# Nanobody mutants against a thiol-disulfide isomerase/thioredoxin from Thalassotalea

Target, thiol-disulfide isomerase/thioredoxin (possibly one domain of it): MFLNNRIKVFLIALSFTTNSFASVEKQSANKPTMAIGNINSEQLLSTYTDFSQEFEAFSVSEAEMKQVAAWPNTVTIDVFFGSWCHDSVREVPRLLKAVNKQVKVNLIGLDYLKSEPLGRALQAEIKFTPTFIVYLNNKELGRIVERPTGSLVTDIDNLIKTAS

Starting nanobody, the first parent, numbered sequentially along the chain: QVQLVESGGRLVQTGGSLRLSCAASGDTSSINSVGWFRQAPGKEREFVAAIIFSNGNTYYADSVAGRFTISRDNAKNTVALQMNSLKPEDTAIYYCAAVVRLPDRPYTDYWGQGTQVTVSS

Backbone model:
């Protein structure tokens, strides 16, 4: 009686433990490769769980929403990031949520050497990730590198206001 | 403006070779790099190979490294992809793309219409 109950409990626990190990192995085996080159925001958020977790957790302030809504429709942003980079995991999803598809954002993933195969980072002289290059009417206004001073949206807003 | 036309795609047997060509016309002096990409049915487009014009550096996806070679012919304004030891998983539409960037301006990417490569067993 007692032995049969212990055997059933152990078999259930071993099966659960095996499923836990299989889940970890599947997660590790299914870990996406480094994001390299052009990637759209939907693909980034669906493929890289740490980016999507930050996206969901971030709350856009009313002030940030008003700033983005006031930007000219000719504002665009190039984002050079590392899918391996902690600062990129924090700042890139926050930007994507705050702009809420109101602004054209070009996402370019880089390797550990800050490069990608078509040489976009070399041409833009990228040294650190993330780097946000802000354009108005196809002319570079400035860059935010690694971390914003305030919020990322507010730092971008200041570049736009200074150019205006 | 840059126009790109791919050529050379066809049906080949496993283990065979094929050479693709990407002919560029228009403002070709502004091209910074050319890459090859491919898309198989039901899959996302994936990177294959690239050449950077300023330094001649080449890059290859792991799946094609050692089998494919990208090269540039400046005299003909062409970029070629030599494909050796072809496998059925190389079956795809192959696209070339050119990246243009002028100082202080965003990128412009130009794409060809694609050329079909089919590798049979």
């Amino acid at each position: 009686m007692f032995l049969n109950n212990r055997i059933k409990v152990f078999l259930i626990a071993l099966s659960f433990t095996t499923n836990s190990f299989a889940s970890v192995e599947k997660q590790s085996a299914n870990k996406p490769t480094m994001a390299i080159g052009n990637i759209n925001s939907e693909q980034l958020l669906s493929t890289y769980t740490d980016f999507s977790q930050e996206f969901e957790a971030f709350s856009v302030s009313e002030a940030e929403m008003k700033q983005v809504a006031a930007w000219p429709n000719t504002v665009t942003i190039d984002v050079f990031f590392g899918s391996w980079c902690h600062d990129s995991v924090r700042e890139v999803p926050r930007l994507l949520k705050a702009v809420n598809k109101q602004v054209k954002v070009n996402l370019i993933g880089l390797d550990y050497l800050k490069s990608e195969p078509l040489g976009r980072a070399l041409q833009a002289e990228i040294k650190f990730t993330p780097t946000f290059i802000v354009y108005l009417n196809n002319k570079e206004l400035g860059r935010i590198v690694e971390r914003p001073t305030g919020s990322l949206v507010t730092d971008i807003d200041n570049l736009i206001k200074t150019a205006s | 403006q840059v126009q790109l036309v791919e050529s050379g795609g066809r049906l080949v047997q496993t283990g065979g070779s094929l050479r693709l060509s990407c002919a560029a016309s228009g403002d070709t002096s502004s091209i910074n790099s050319v890459g090859w990409f491919r898309q198989a049915p039901g899959k996302e487009r994936e990177f294959v190979a690239a050449i950077i014009f300023s330094n001649g550096n080449t890059y290859y996806a792991d799946s094609v490294a050692g089998r494919f070679t990208i090269s540039r012919d400046n005299a003909k304004n062409t970029v070629a992809l030599q494909m050796n030891s072809l496998k059925p998983e190389d079956t795809a539409i192959y696209y070339c793309a050119a990246v243009v960037r002028l100082p202080d301006r965003p990128y412009t990417d130009y794409w060809g219409q694609g050329t079909q490569v089919t590798v049979s067993s």

Nothing here was measured: the structures are computed, and each effect on binding is a model's prediction.

## 1. R105→V + P106→L

R105→V + P106→L vs. the parent: much weaker, by prediction. The parent was kept. Both residues sit in CDR3. In the parent, P106 packed against the target's Y135 and N138, while R105 only grazed the same pair. With both changed, the model could no longer place the binder reliably. Leucine is nonpolar, as proline is, so lost polarity at 106 does not explain the result, and the two mutations cannot be separated.

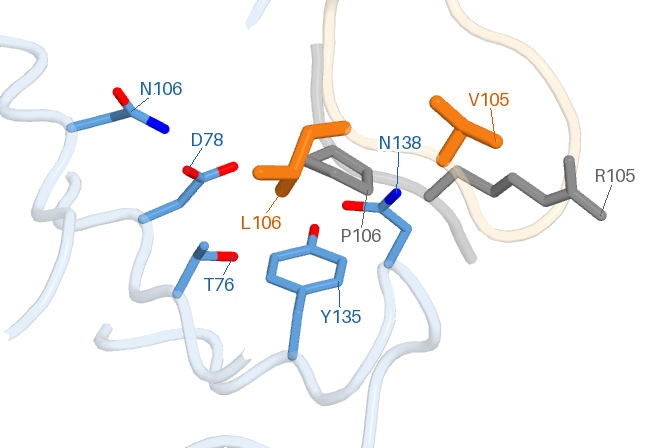
Close-up of R105→V + P106→L, with the old side chains in gray, the new ones in orange and the target's T76, D78, N106, Y135 and N138 in blue. Throughout, dashed lines are the polar contacts of just the one model drawn; only those that persist from model to model count as bonds in the text.

## 2. I52→L + P106→E

Mutant: I52→L + P106→E; predicted classification: strongly affinity-reducing. The parent stayed in place. I52, in CDR2, had packed on the target's L118, and P106 on its Y135 and N138. No trustworthy pose came out for the mutant. I52→L is a mild swap between nonpolar side chains, whereas P106→E put a negative charge where an uncharged residue had packed on an aromatic ring. That may have been the costlier change, but the pair was not split.

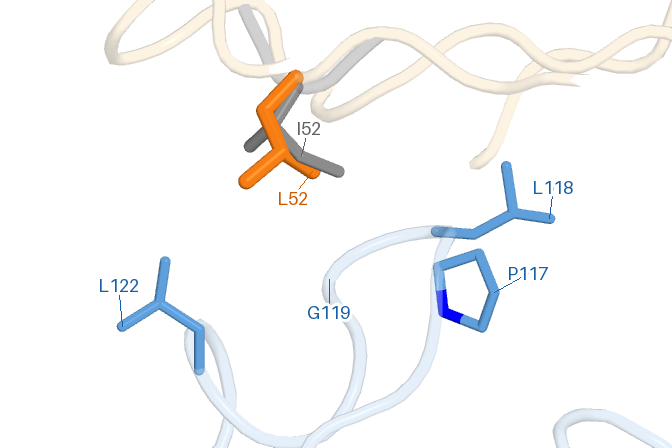
Close-up of I52→L, laid onto the parent's pose, with the target's P117, L118, G119 and L122.

## 3. R101→P + D104→Q

As for R101→P + D104→Q, the binder was predicted to end up binding better, and this mutant became the new parent. Both positions are in CDR3. R101 had formed a salt bridge with the target's E140 and packed on A124, but lay close to the like-charged R143. D104 shared a backbone-to-backbone hydrogen bond with E140 while its own negative charge sat near that residue's.

P101 packed on the target's Q123 instead. Q104 kept the backbone bond and packed on K139. The pose also shifted: R105 gained a salt bridge with the target's D78, N32 a hydrogen bond to Q123, and E44 one to N40, while P106 lost its packing on N138. Relief of the repulsion between D104 and E140 is a plausible contributor, though the two mutations were made together.

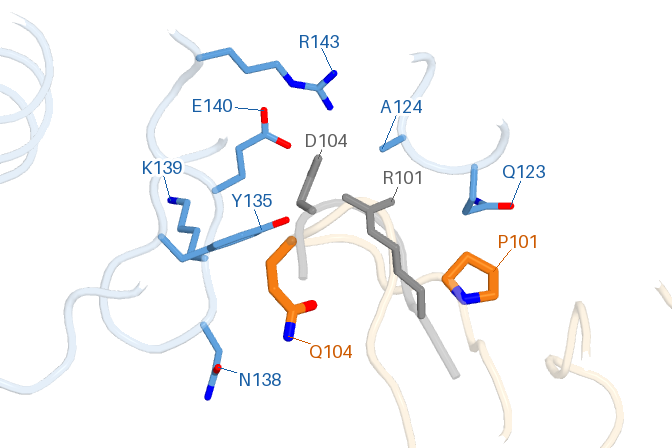
Close-up of R101→P + D104→Q, with the target's Q123, A124, Y135, N138, K139, E140 and R143.

## 4. G35→E + R105→K + Y107→F

For the binder in complex with the target, the G35→E + R105→K + Y107→F variant was predicted to be a strongly affinity-reducing change, so the parent stood. G35, in CDR1, lay just within reach of the target's L118. In CDR3, R105 bridged to D78, packed on Y135 and N138, and hydrogen-bonded to N138, while Y107 hydrogen-bonded to D78 and packed on F80 and R120.

The mutant had no dependable pose. Lysine keeps the positive charge and phenylalanine the aromatic ring, so the likelier problem was glutamate, which brings bulk and charge beside a nonpolar leucine. The set does not prove it.

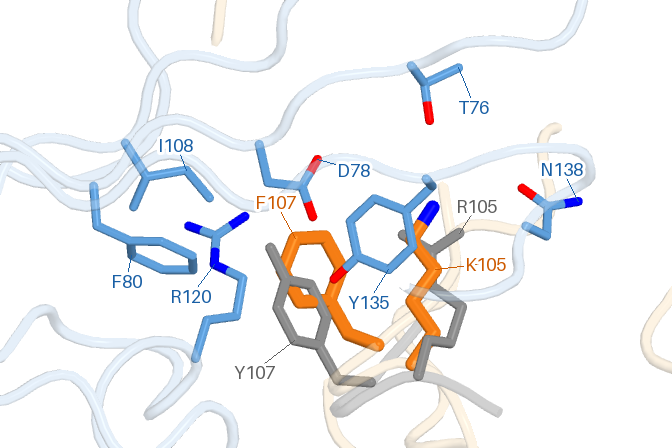
Close-up of R105→K + Y107→F, with the target's T76, D78, F80, I108, R120, Y135 and N138.

## 5. N32→D + A50→G + R105→T

Against the parent, N32→D + A50→G + R105→T likely lost heavily on binding, according to the model. It was not carried forward. In the parent, N32 (CDR1) hydrogen-bonded to the target's Q123, A50 (CDR2) packed on P117, and R105 (CDR3) held D78, Y135 and N138. The model lost confidence in the whole arrangement. Threonine has no charge with which to pair with D78, which may have mattered, but any of the three could have contributed.

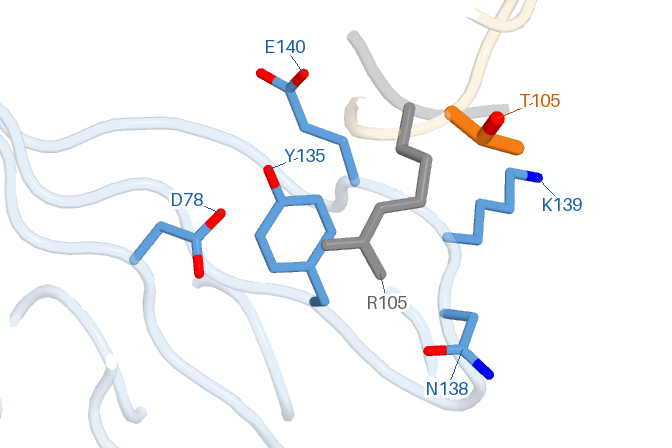
Close-up of R105→T, laid onto the parent's pose, with the target's D78, Y135, N138, K139 and E140.

## 6. G35→F

Owing to G35→F, the complex was predicted to weaken greatly, and the parent was retained. This single mutation tested the CDR1 glycine alone. G35 made only slight contact with the target's L118, yet replacing it left no pose the model could stand behind. Phenylalanine is nonpolar, as L118 is, so polarity is an unlikely cause. The inference is that a large side chain does not fit at this position.

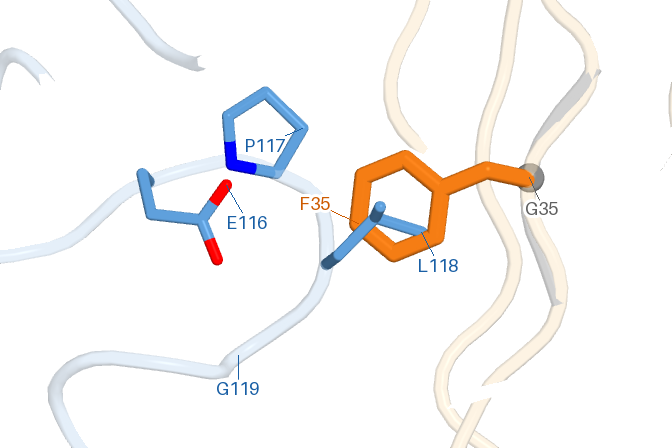
Close-up of G35→F, laid onto the parent's pose, with the target's E116, P117, L118 and G119.

## 7. R105→Q + P106→W + D109→W

R105→Q + P106→W + D109→W vs. the parent: much weaker, as predicted by the model. The parent remained. All three residues are in CDR3. R105 and D109 formed salt bridges with the target's D78 and R120 respectively, and between them P106 packed on A124 and Y135 while its backbone hydrogen-bonded to Q123. The mutant could not be placed with confidence. Glutamine and tryptophan are uncharged, so neither salt bridge could be kept, a likely cost, although the bulk of W106 may also have counted.

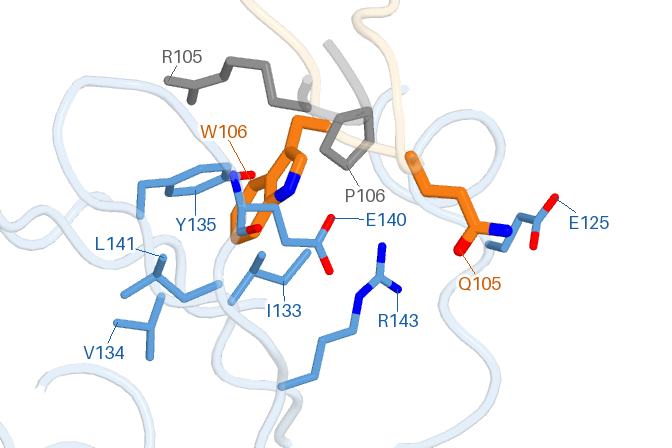
Close-up of R105→Q + P106→W, laid onto the parent's pose, with the target's E125, I133, V134, Y135, E140, L141 and R143.

## 8. V99→L + P106→F

Mutant: V99→L + P106→F; predicted classification: strongly affinity-reducing. The parent did not change. V99, in CDR3, had packed on the target's L118 and R120, and P106 on A124 and Y135. The prediction again gave no firm pose. Both replacements are nonpolar but larger than the originals, so a lack of room is a reasonable guess. The contacts do not show which mutation was responsible.

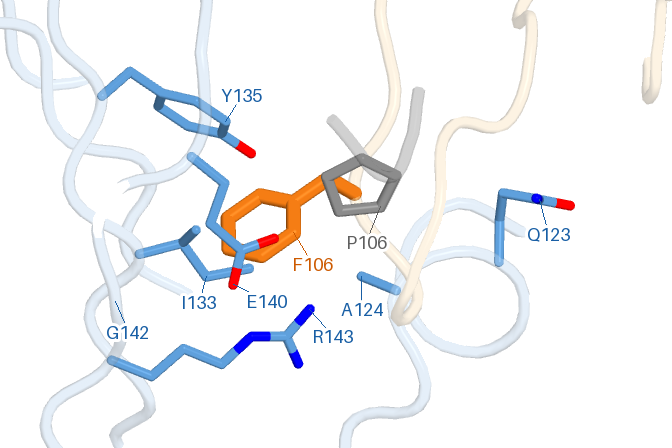
Close-up of P106→F, laid onto the parent's pose, with the target's Q123, A124, I133, Y135, E140, G142 and R143.

## 9. R105→L

As for R105→L, the binder was predicted to end up binding far worse, and the parent was kept. Here the CDR3 arginine was changed alone. It had supplied a salt bridge with the target's D78, a hydrogen bond to N138, and packing on Y135 and N138. With leucine the pose was no longer reliable. Leucine offers neither charge nor hydrogen bonding, so D78 would lose its positively charged partner, a likely reason for the drop.

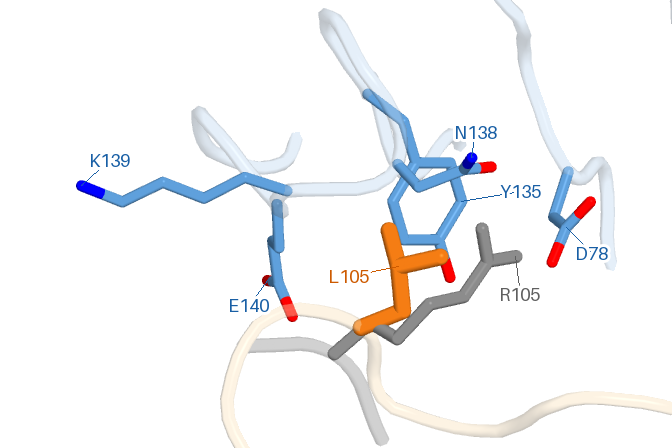
Close-up of R105→L, laid onto the parent's pose, with the target's D78, Y135, N138, K139 and E140.

## 10. S33→D

For the binder in complex with the target, the S33→D variant was predicted to be a strongly affinity-reducing change. The parent was unchanged. The side chain of S33, in CDR1, had hydrogen-bonded to the backbone of the target's L118. D33 lost that bond and only skimmed L118 and G119.

Other contacts went too: A50 came off P117, I52 came off L118, and E44 lost its hydrogen bond to N40. New packing of Y107 on Q123 and A124 evidently did not compensate. A negative charge probably suits the surroundings of nonpolar L118 poorly.

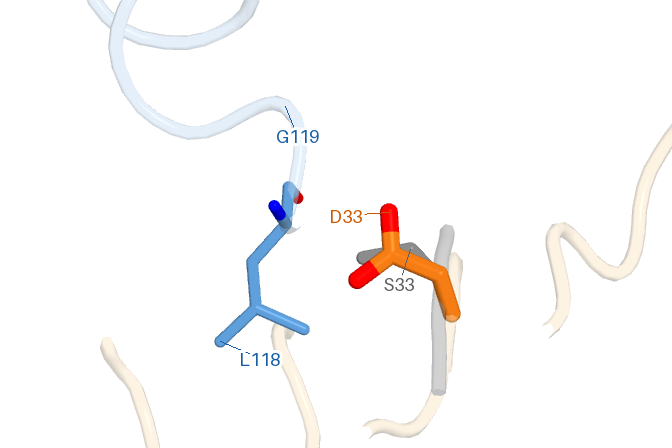
Close-up of S33→D, with the target's L118 and G119.

## 11. N32→I

Against the parent, N32→I likely won on binding, in the model's estimate, and it became the new parent. This CDR1 residue gave up its hydrogen bond to the target's Q123 and packed on the same residue instead. Nearby, F37 gained packing on N38, and E44 exchanged its hydrogen bond to N40 for packing. Isoleucine is nonpolar and needs no hydrogen-bonding partner, which may have helped, but the contacts do not fully explain the gain.

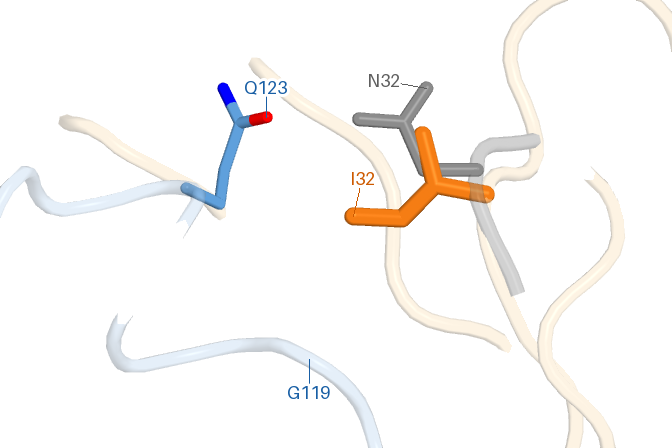
Close-up of N32→I, with the target's G119 and Q123.

## 12. N57→K + Y107→F + D109→E

Owing to N57→K + Y107→F + D109→E, the complex was predicted to strengthen, and this mutant became the new parent. Position 57, in CDR2, had no steady contact with the target before or after. In CDR3, F107 lost the hydrogen bond to the target's D78 but still packed on F80 and R120, and E109 preserved the salt bridge with R120. E44 regained its hydrogen bond to N40. The ring at 107 and the negative charge at 109 were both conserved, which fits the interface surviving. The contacts do not show which mutation brought the gain.

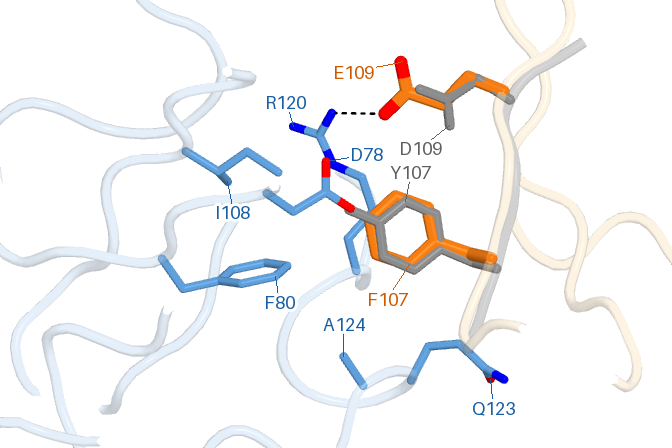
Close-up of Y107→F + D109→E, with the target's D78, F80, I108, R120, Q123 and A124.

## 13. S33→M + I52→S + R105→V

S33→M + I52→S + R105→V vs. the parent: much weaker, by the model's reckoning. The parent held. S33 and I52 had both packed on the target's L118, with S33 also hydrogen-bonded to its backbone, and R105 had held D78 and N138. No credible pose emerged. Valine cannot replace the charge that paired with D78, a probable part of the loss, but the other two mutations disturbed the L118 contact at the same time.

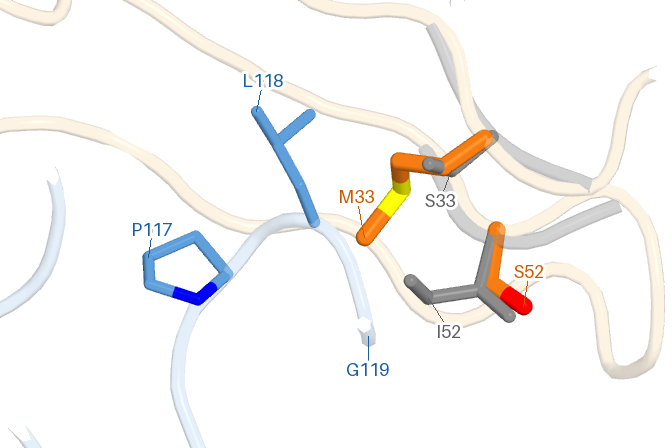
Close-up of S33→M + I52→S, laid onto the parent's pose, with the target's P117, L118 and G119.

## 14. A50→P + R105→V + F107→R

Mutant: A50→P + R105→V + F107→R; predicted classification: strongly affinity-reducing. The parent was retained. A50 had packed on the target's P117 and L118, R105 had bridged to D78, and F107 had packed on F80 and R120. The model could not settle the mutant on the target. R107 would bring a positive charge towards the like-charged R120, one likely fault among three simultaneous changes.

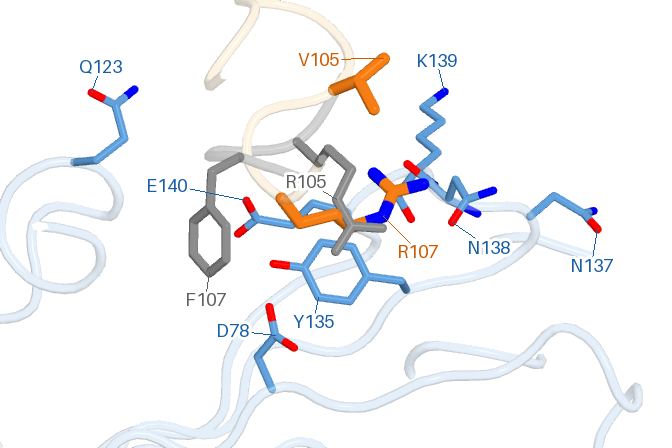
Close-up of R105→V + F107→R, laid onto the parent's pose, with the target's D78, Q123, Y135, N137, N138, K139 and E140.

## 15. I32→R + R105→G + E109→H

As for I32→R + R105→G + E109→H, the binder was predicted to end up binding far worse, and the parent was not replaced. I32 had packed on the target's Q123, R105 had paired with D78, and E109 with R120. The mutant's placement was too uncertain to interpret. Glycine has no side chain to reach D78, and histidine lacks glutamate's negative charge, so both salt bridges were probably forfeited. The share due to each mutation is unknown.

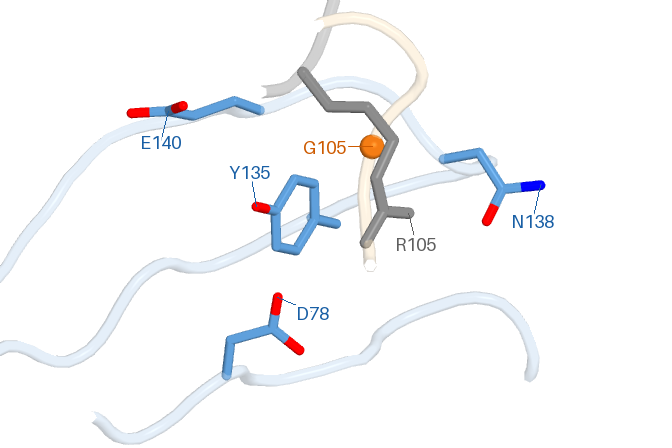
Close-up of R105→G, with the target's D78, Y135, N138 and E140.

## 16. G35→Y + P101→L + P106→V

For the binder in complex with the target, the G35→Y + P101→L + P106→V variant was predicted to be a strongly affinity-reducing change, and the parent stood. G35 lay beside the target's L118, P101 packed on Q123, and P106 packed on A124 and Y135. Once more the pose was not dependable. Tyrosine is about as bulky as the phenylalanine that failed alone at 35, so size there is the likeliest problem, with the two lost prolines as possible contributors.

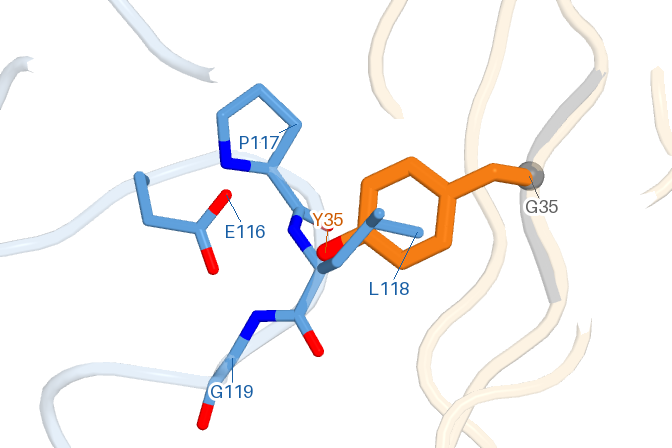
Close-up of G35→Y, laid onto the parent's pose, with the target's E116, P117, L118 and G119.

## Best design

The best design was the N57→K + Y107→F + D109→E mutant, which also carried N32→I, R101→P and D104→Q. It was predicted to bind far better than the starting nanobody, with a confident modelled interface.

Final nanobody: QVQLVESGGRLVQTGGSLRLSCAASGDTSSIISVGWFRQAPGKEREFVAAIIFSNGKTYYADSVAGRFTISRDNAKNTVALQMNSLKPEDTAIYYCAAVVPLPQRPFTEYWGQGTQVTVSS

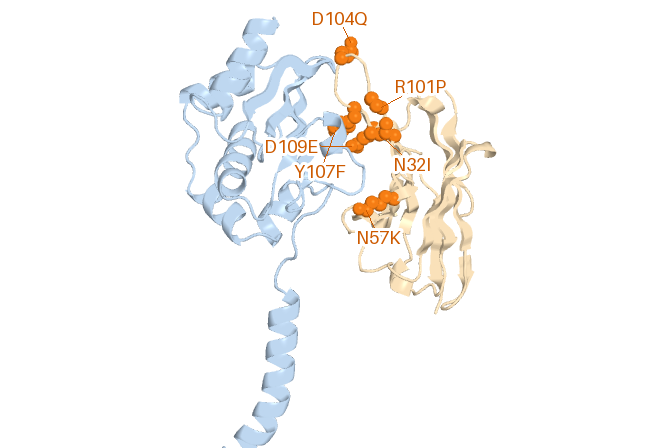
The whole final complex, with the target in pale blue, the binder in pale orange and the side chains that differ from the start as orange spheres.

## What this target wants from a binder

The predictions favor a CDR3 that matches the target's charges. Position 105 should stay arginine, facing D78 and N138: leucine failed there alone, and every other replacement, even lysine, appeared only in mutants that failed. Position 109 should be acidic to pair with R120, and either aspartate or glutamate served. Position 107 suits an aromatic ring against F80 and R120, and the tyrosine hydroxyl seems dispensable. At 104, uncharged glutamine beside E140 came with a gain, as did proline at 101.

Around L118 and P117, the predictions favor a compact, mostly nonpolar surface: valine at 99, alanine at 50 and isoleucine at 52, with serine at 33 for its hydrogen bond to the L118 backbone. Isoleucine at 32 was favored against Q123. Position 35 should remain glycine, since phenylalanine alone was enough to spoil the prediction.

What to avoid is bulk at 35, a negative charge at 33 and the loss of arginine at 105, each supported by a single mutation. Replacing P106 also looks unwise, since five different residues there all accompanied failures, but never alone, so that advice is less certain. The same caution applies to changes at 50, 52 and 99.